User: The target is a FecR domain-containing protein from Thalassobaculaceae.

Target sequence: MRRIFSGFAVLLMLVTAASAQSSSSSIGTIKVATGDASIMRGAQVLAAAEGMDVERADTLVTGTGGSLGVTLKDGTLISLGPNSQFELSAFEFSPRNDAFSFFGKILEGTLIYQSGRIGKIAPEKTRIETPLSVIAVRGTRFAVRVPAGAGN

Starting binder sequence: NSDDLWILITIISEKGTKEIILYYDKDGKAKITFLKNGKIKKVIEEKISPKEAIKKFNKAADKYLEEDN

Advisor: All structures and binding effects here are computed predictions, not measurements.

User: I would be grateful to learn whether the binder's W6L+I54V variant is expected to keep, gain or lose binding.

Advisor: Likely to lose binding, so the starting design remains the reference for comparison. Strand residue W6 lies against target T110, A143, V144 and R145, while helix residue I54 rests on target L132 and S133. The variant cannot be placed reliably. Smaller side chains may cover these surfaces poorly, though their effects are not separated.

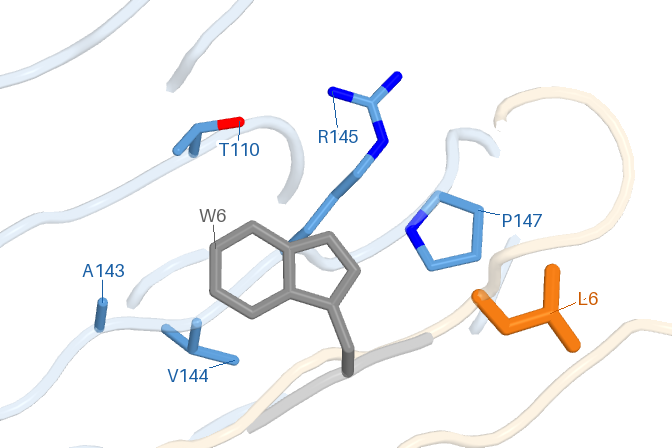
W6L overlaid on the earlier pose, with the old side chain gray, the new one orange, and target T110, A143, V144, R145 and P147 blue. Throughout, dashed lines are the polar contacts of just the one model drawn; the description keeps to bonds found in a majority of the models.

User: Is the predicted effect of W6M+I12T on affinity positive, negative, or null?

Advisor: Negative, and neither substitution is kept. The reference has W6's broad contact and a backbone hydrogen bond from I12, further along the strand, to target T140. The variant's placement is uncertain, but flexible methionine may be a poor replacement for a flat aromatic ring.

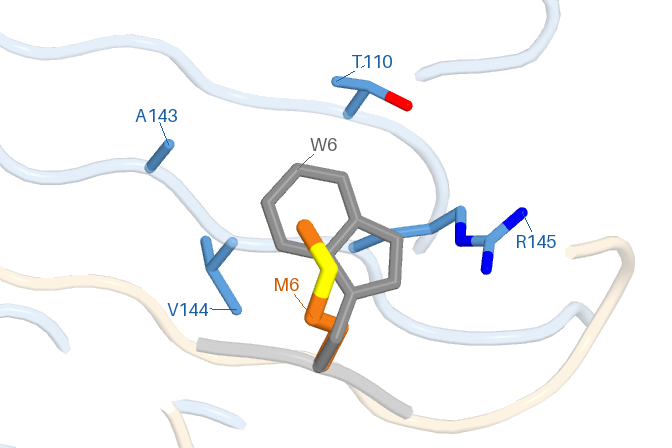
W6M beside target T110, A143, V144 and R145.

User: Is I12D likely to strengthen binding?

Advisor: Yes, likely, and this becomes the reference. D12 keeps the backbone hydrogen bond to target T140 and now also nestles against it, although binder L5 leaves target P147. A short, acidic side chain seems to suit this polar spot, next to target R141 in sequence.

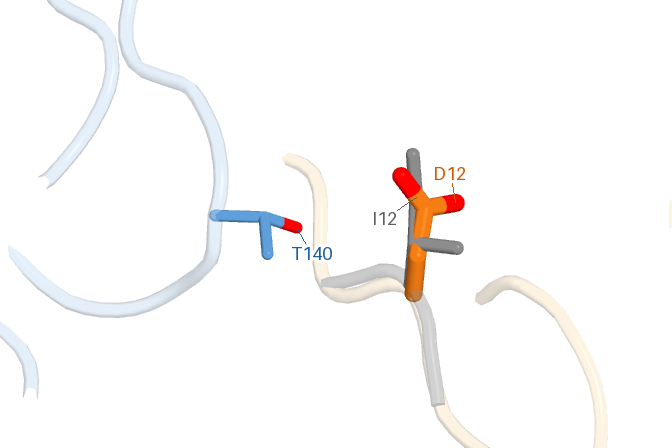
I12D beside target T140.

User: Does K51E+I54V weaken or strengthen the modelled association with the target?

Advisor: It weakens it, so the reference stands. On the helix, E51 meets target L132 more fully than K51 did, while V54 keeps target L132 but loses S133. Shortening isoleucine may loosen the fit, though the charge reversal could also matter.

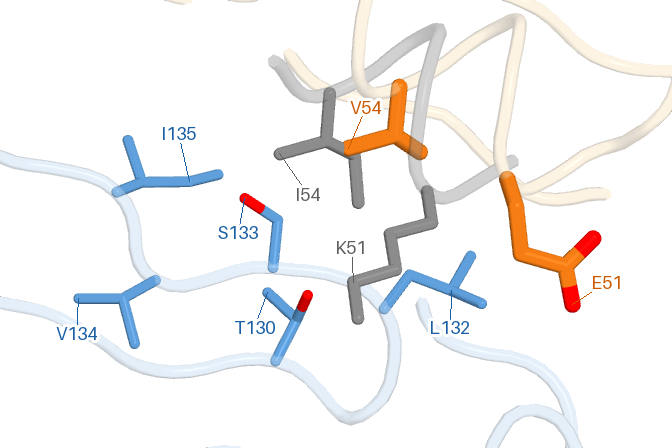
K51E+I54V with target T130 and L132 through I135.

User: Should I expect I11M+D12G to keep, gain or lose binding?

Advisor: Likely to lose binding, and both are dropped. M11 sits against target G139 as I11 did, but G12 loses the hydrogen bond to target T140 and hardly reaches it. Glycine's flexibility and missing side chain plausibly loosen this end of the strand.

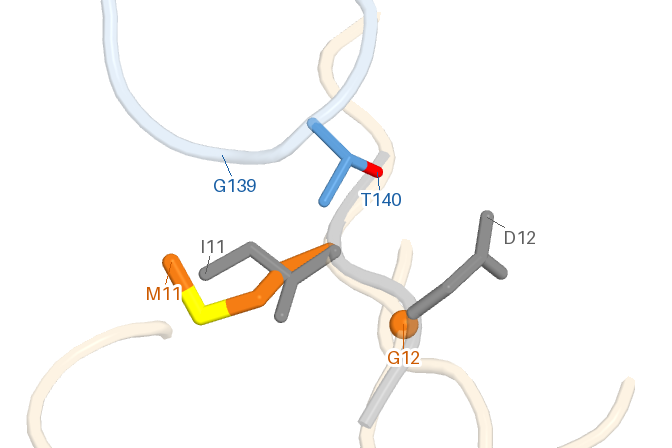
I11M+D12G beside target G139 and T140.

User: For W6Q+I7F, is the computed effect on affinity positive, negative, or null?

Advisor: Strongly negative, leaving the reference unchanged. Beside W6, binder I7 fits against target I135, F142 and V144, a hydrophobic patch. No dependable arrangement emerges for the variant. Glutamine gives up the large ring while phenylalanine adds bulk next door, and the cost cannot be divided between them.

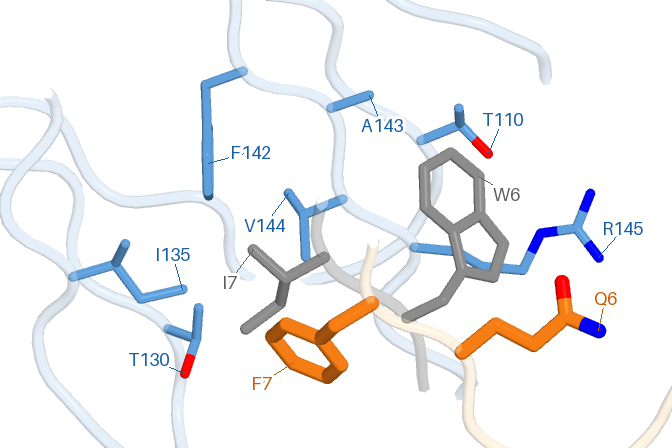
W6Q+I7F with target residues including T110, I135, F142 and R145.

User: Is I7L+T10H likely to strengthen binding?

Advisor: No, it probably weakens it, and neither is kept. L7 touches the same hydrophobic patch as I7. H10 preserves the strand's backbone hydrogen bonds with target T140 and R141 and adds contact with that arginine. These contacts do not explain the decline.

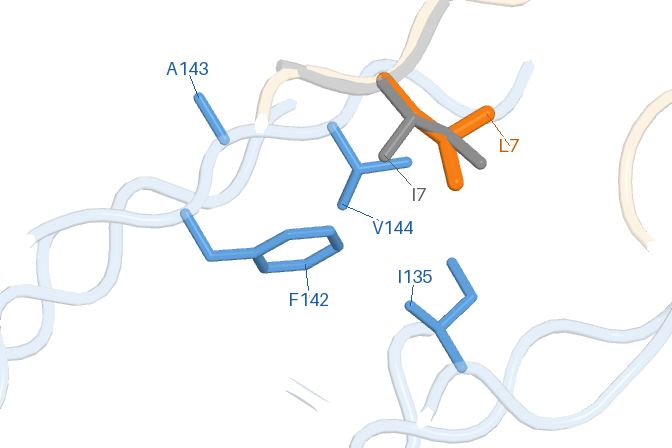
I7L beside target I135, F142, A143 and V144.

User: Is D12N+D62I predicted to weaken or strengthen the association?

Advisor: To weaken it greatly, so the reference holds. There, D12 engages target T140 and helix residue D62 forms a salt bridge with target R138. The variant removes both negative charges near a basic stretch of the target, but without a trustworthy pose, neither contact can be singled out as the cause.

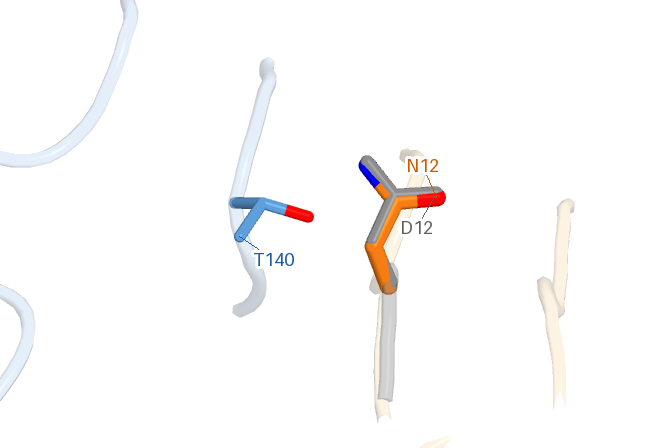
D12N overlaid on the earlier pose, beside target T140.

User: I would like to learn whether T10E+N58Q is expected to keep, gain or lose binding.

Advisor: Likely to gain binding, and both join I12D in the reference. E10 retains the backbone pairing with target T140 and R141 and now lies against the arginine, where a negative charge should be welcome. On the helix, N58's hydrogen bond to the target backbone at V134 gives way to one from Q58 to target A136, which it also touches. Binder L5 regains target P147. Either substitution could supply the gain.

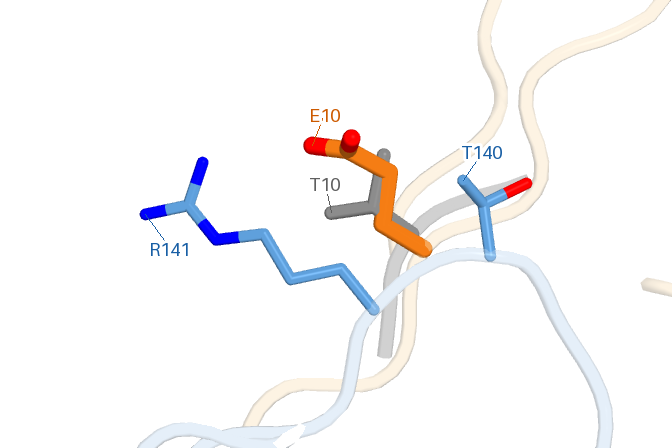
T10E beside target T140 and R141.

User: Is the predicted effect of I9D+E10D on affinity positive, negative, or null?

Advisor: Strongly negative, and both are discarded. I9 formerly rested on target F142, and E10 paired with target T140 and R141. Now the binder shifts, neither aspartate holds a consistent contact, and D12 loses target T140. Placing a charge against phenylalanine plausibly upsets the strand, though shortening E10 may contribute.

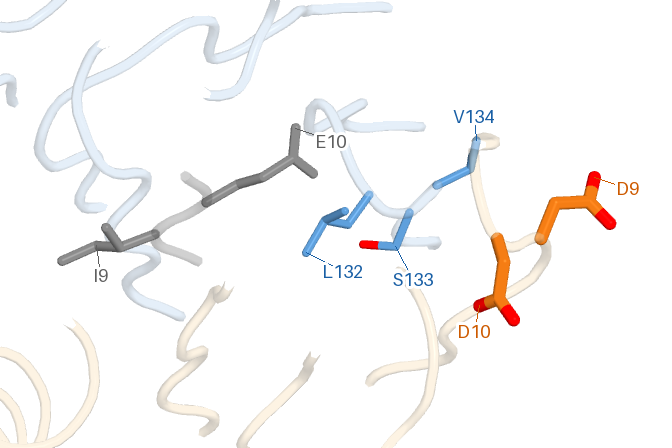
I9D+E10D with the old binder overlaid on the new pose, near target L132, S133 and V134.

User: Is W6L+E10R likely to strengthen binding?

Advisor: No, it probably weakens it greatly, and the reference stays. L6 keeps its backbone bond and contact with target R145 but loses T110, A143 and V144. R10 maintains backbone pairing while bringing positive charge close to target R141. Lost packing and repulsion are both reasonable explanations.

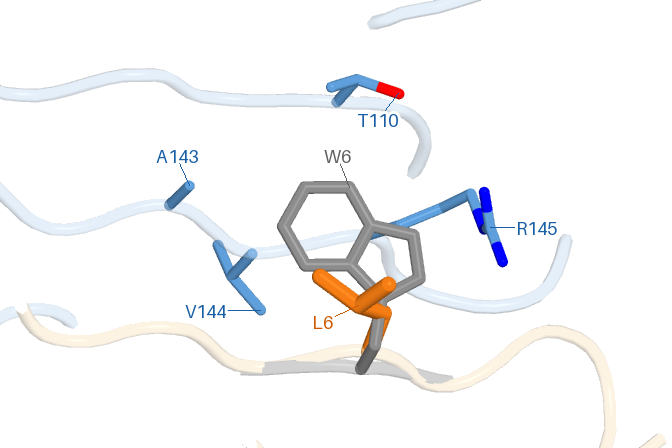
W6L beside target T110, A143, V144 and R145.

User: Does D4S+L5R weaken or strengthen the modelled association?

Advisor: It weakens it sharply, so neither carries forward. In the reference, loop residue D4 only grazes target R145 and P147, while L5 leans on that proline. The variant has no reliable placement. Removing an acid and adding arginine near target R145 may be electrostatically unfavorable, besides sacrificing a nonpolar partner for the proline.

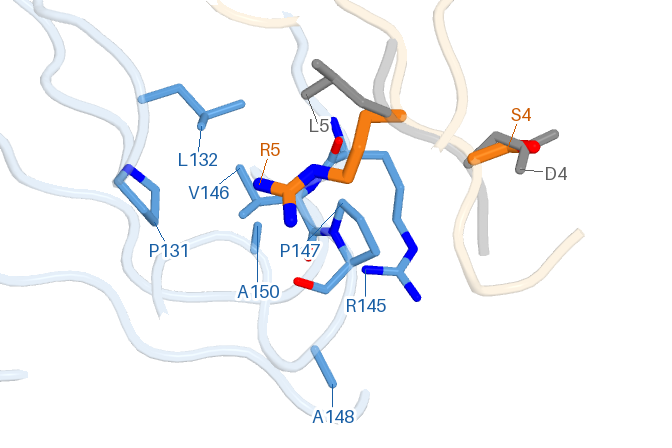
D4S+L5R overlaid on the earlier pose, with target residues including R145, V146 and P147.

User: Is D3F+Q58L expected to keep, gain or lose binding?

Advisor: Likely to lose binding, leaving the reference in place. F3 trades a salt bridge with target R145 for contact with target P147 and A150, though binder D4 takes over the bridge. L58 touches target I135 but cannot make glutamine's hydrogen bond to target A136. Binder S2 and I7 also lose target R145 and I135, respectively. The new hydrophobic contacts apparently fail to compensate.

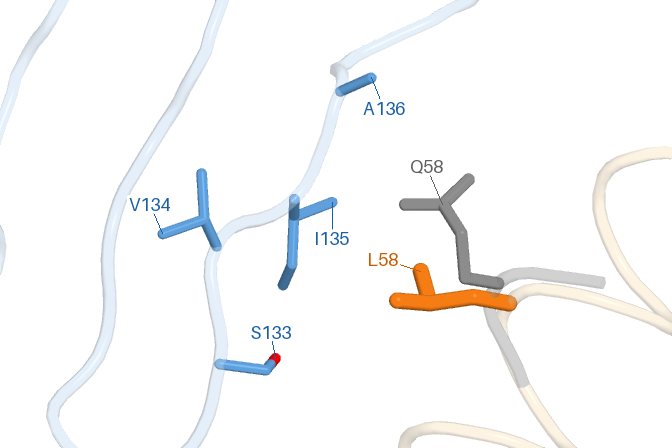
Q58L beside target S133 through A136.

User: Is the computed effect of W6L+L8T on affinity positive, negative, or null?

Advisor: Strongly negative, and neither is retained. T8 preserves L8's backbone bond with target A143, whereas L6 again keeps only target R145 among tryptophan's partners. Binder S2 and L5 lose their contacts too. This suggests that backbone pairing cannot replace the ring's coverage, although L8T may share the cost.

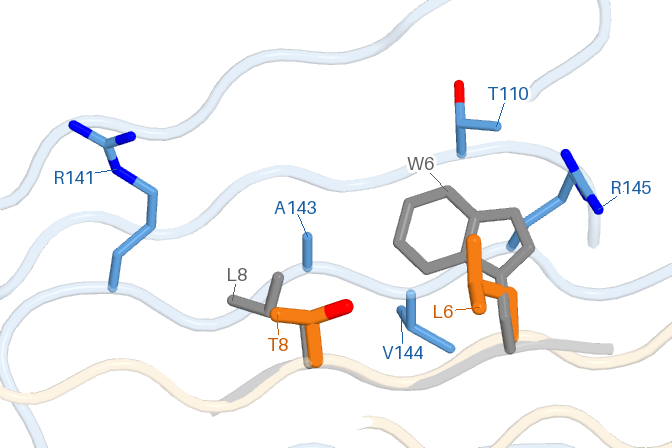
W6L+L8T with target T110, R141 and A143 through R145.

User: Is E10T+K51V likely to strengthen binding?

Advisor: No, it probably weakens it, so the reference stands. T10 keeps the backbone bonds but no longer lies against target R141. Meanwhile V51 settles on target L132, binder L8 gains contact with target A143, and binder E66 forms a salt bridge with target R138. A decline despite these additions points to glutamate's value at position 10, without isolating it.

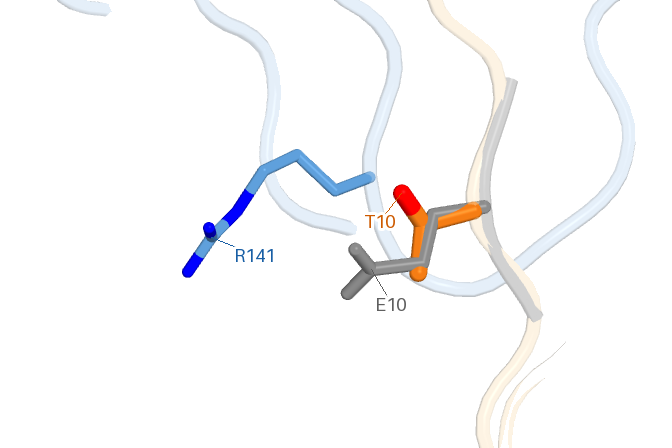
E10T beside target R141.

User: Is I7N+E10D expected to weaken or strengthen the association?

Advisor: To weaken it greatly, and both are dropped. The variant's position on the target is unresolved. Judging from the reference, asparagine would put a small polar group where I7 meets target I135 and F142, and aspartate would have less reach than E10 along target R141.

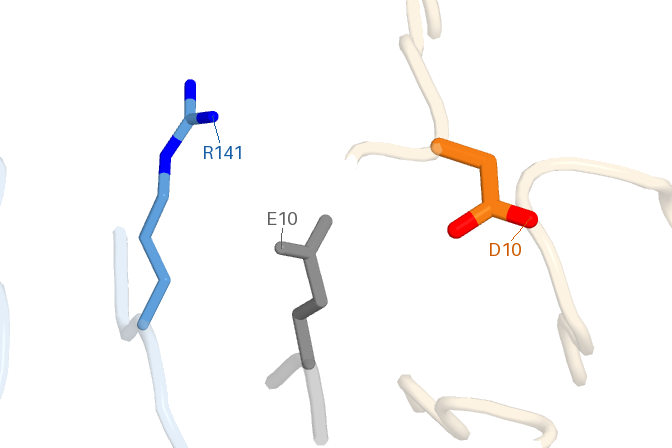
E10D overlaid on the earlier pose, beside target R141.

User: Would you expect I7Y+I11T to keep, gain or lose binding?

Advisor: Likely to keep it, with no change of reference. Y7 retains target I135 and F142, adds contact with target T130 and V144, and hydrogen-bonds to target T130 and S133. T11, however, only brushes the target loop where I11 rested on G139. Position 7 evidently has room for a ring, and the substitutions may offset each other or both matter little.

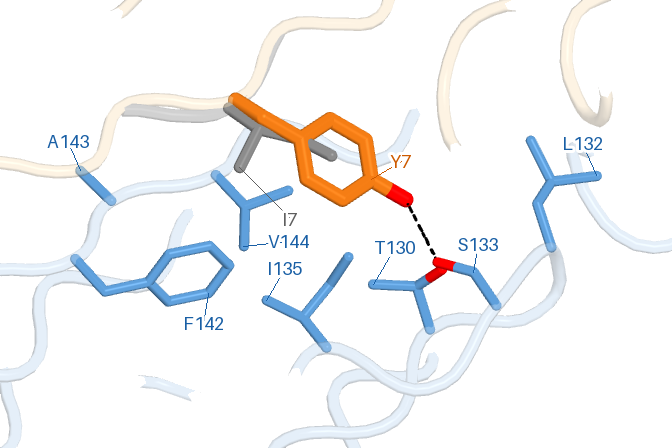
I7Y with target residues including T130, S133, I135 and F142.

User: Is the predicted effect of L8I on affinity positive, negative, or null?

Advisor: Essentially null, so L8 stays. Both residues make the same backbone hydrogen bond with target A143. That interaction uses main-chain atoms, which probably explains why exchanging similar side chains matters little.

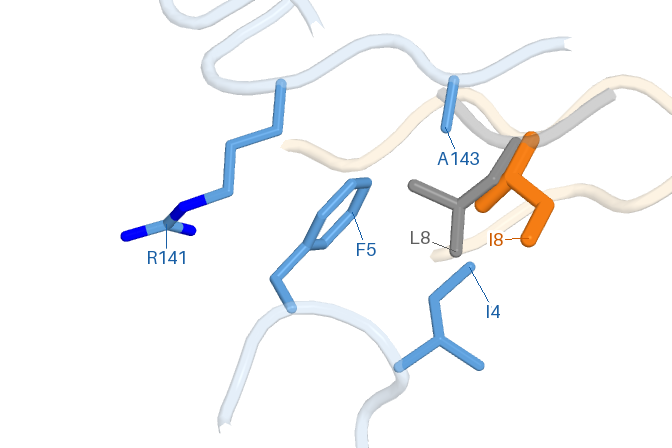
L8I with target I4, F5, R141 and A143.

User: Is I11D+D62P likely to strengthen binding?

Advisor: Yes, likely, and both enter the reference. D11 stays against target G139, and binder E10 gains a backbone hydrogen bond to target T140. P62 gives up the salt bridge with target R138 and scarcely contacts it. Since proline usually disturbs helices, the benefit may come from an acid near target R138 and R141, but this round does not separate the substitutions.

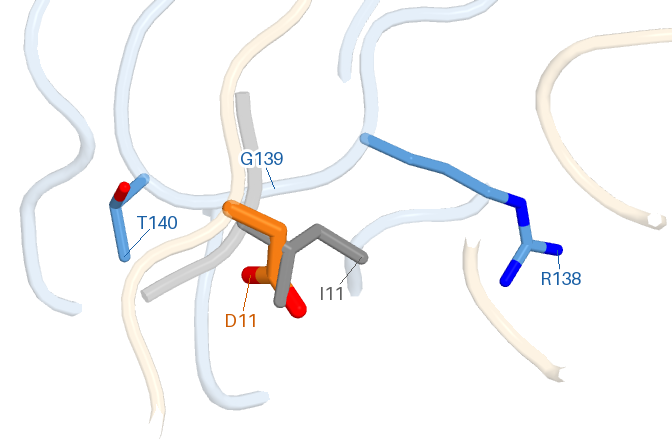
I11D beside target R138, G139 and T140.

User: Which design is best overall?

Advisor: The one carrying T10E+I11D+I12D+N58Q+D62P. It is predicted to bind far better than the start, and its interface is modelled with confidence.

Its sequence: NSDDLWILIEDDSEKGTKEIILYYDKDGKAKITFLKNGKIKKVIEEKISPKEAIKKFQKAAPKYLEEDN

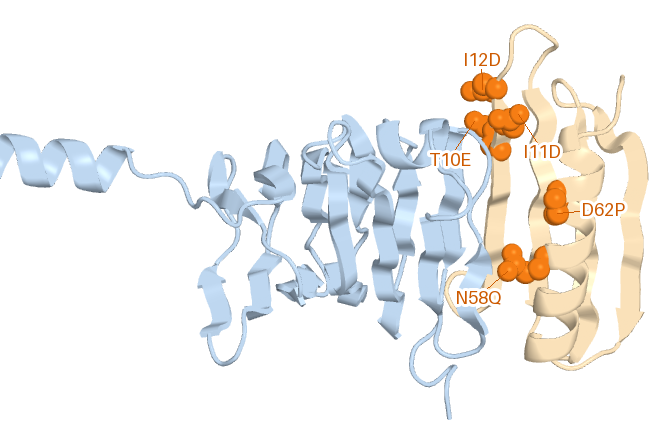
The whole final complex, with the target pale blue, the binder pale orange, and side chains that differ from the start as orange spheres.

User: What does this target want from a binder?

Advisor: The predictions favor a strand whose positions 6, 8 and 10 pair with the target backbone from T140 to R145. One end is hydrophobic: L5 against target P147, W6 across target T110 and A143 through R145, and I7 and I9 around target F142. Position 8 accepts leucine or isoleucine, and position 7 appears to accommodate tyrosine.

The other end is preferably acidic. In the best design, E10 forms a salt bridge with target R141, D11 meets target G139, and D12 holds target T140, though only I12D shows its benefit alone. From the helix, K51 and I54 cover target L132, and Q58 hydrogen-bonds to the target backbone, here at V134. The salt bridge from position 62 appears dispensable.

The predictions argue against shrinking W6, putting small polar residues at 7 or 9, placing glycine at 12, or bringing positive charge near target R141 or R145. These cautions are inferences from paired substitutions.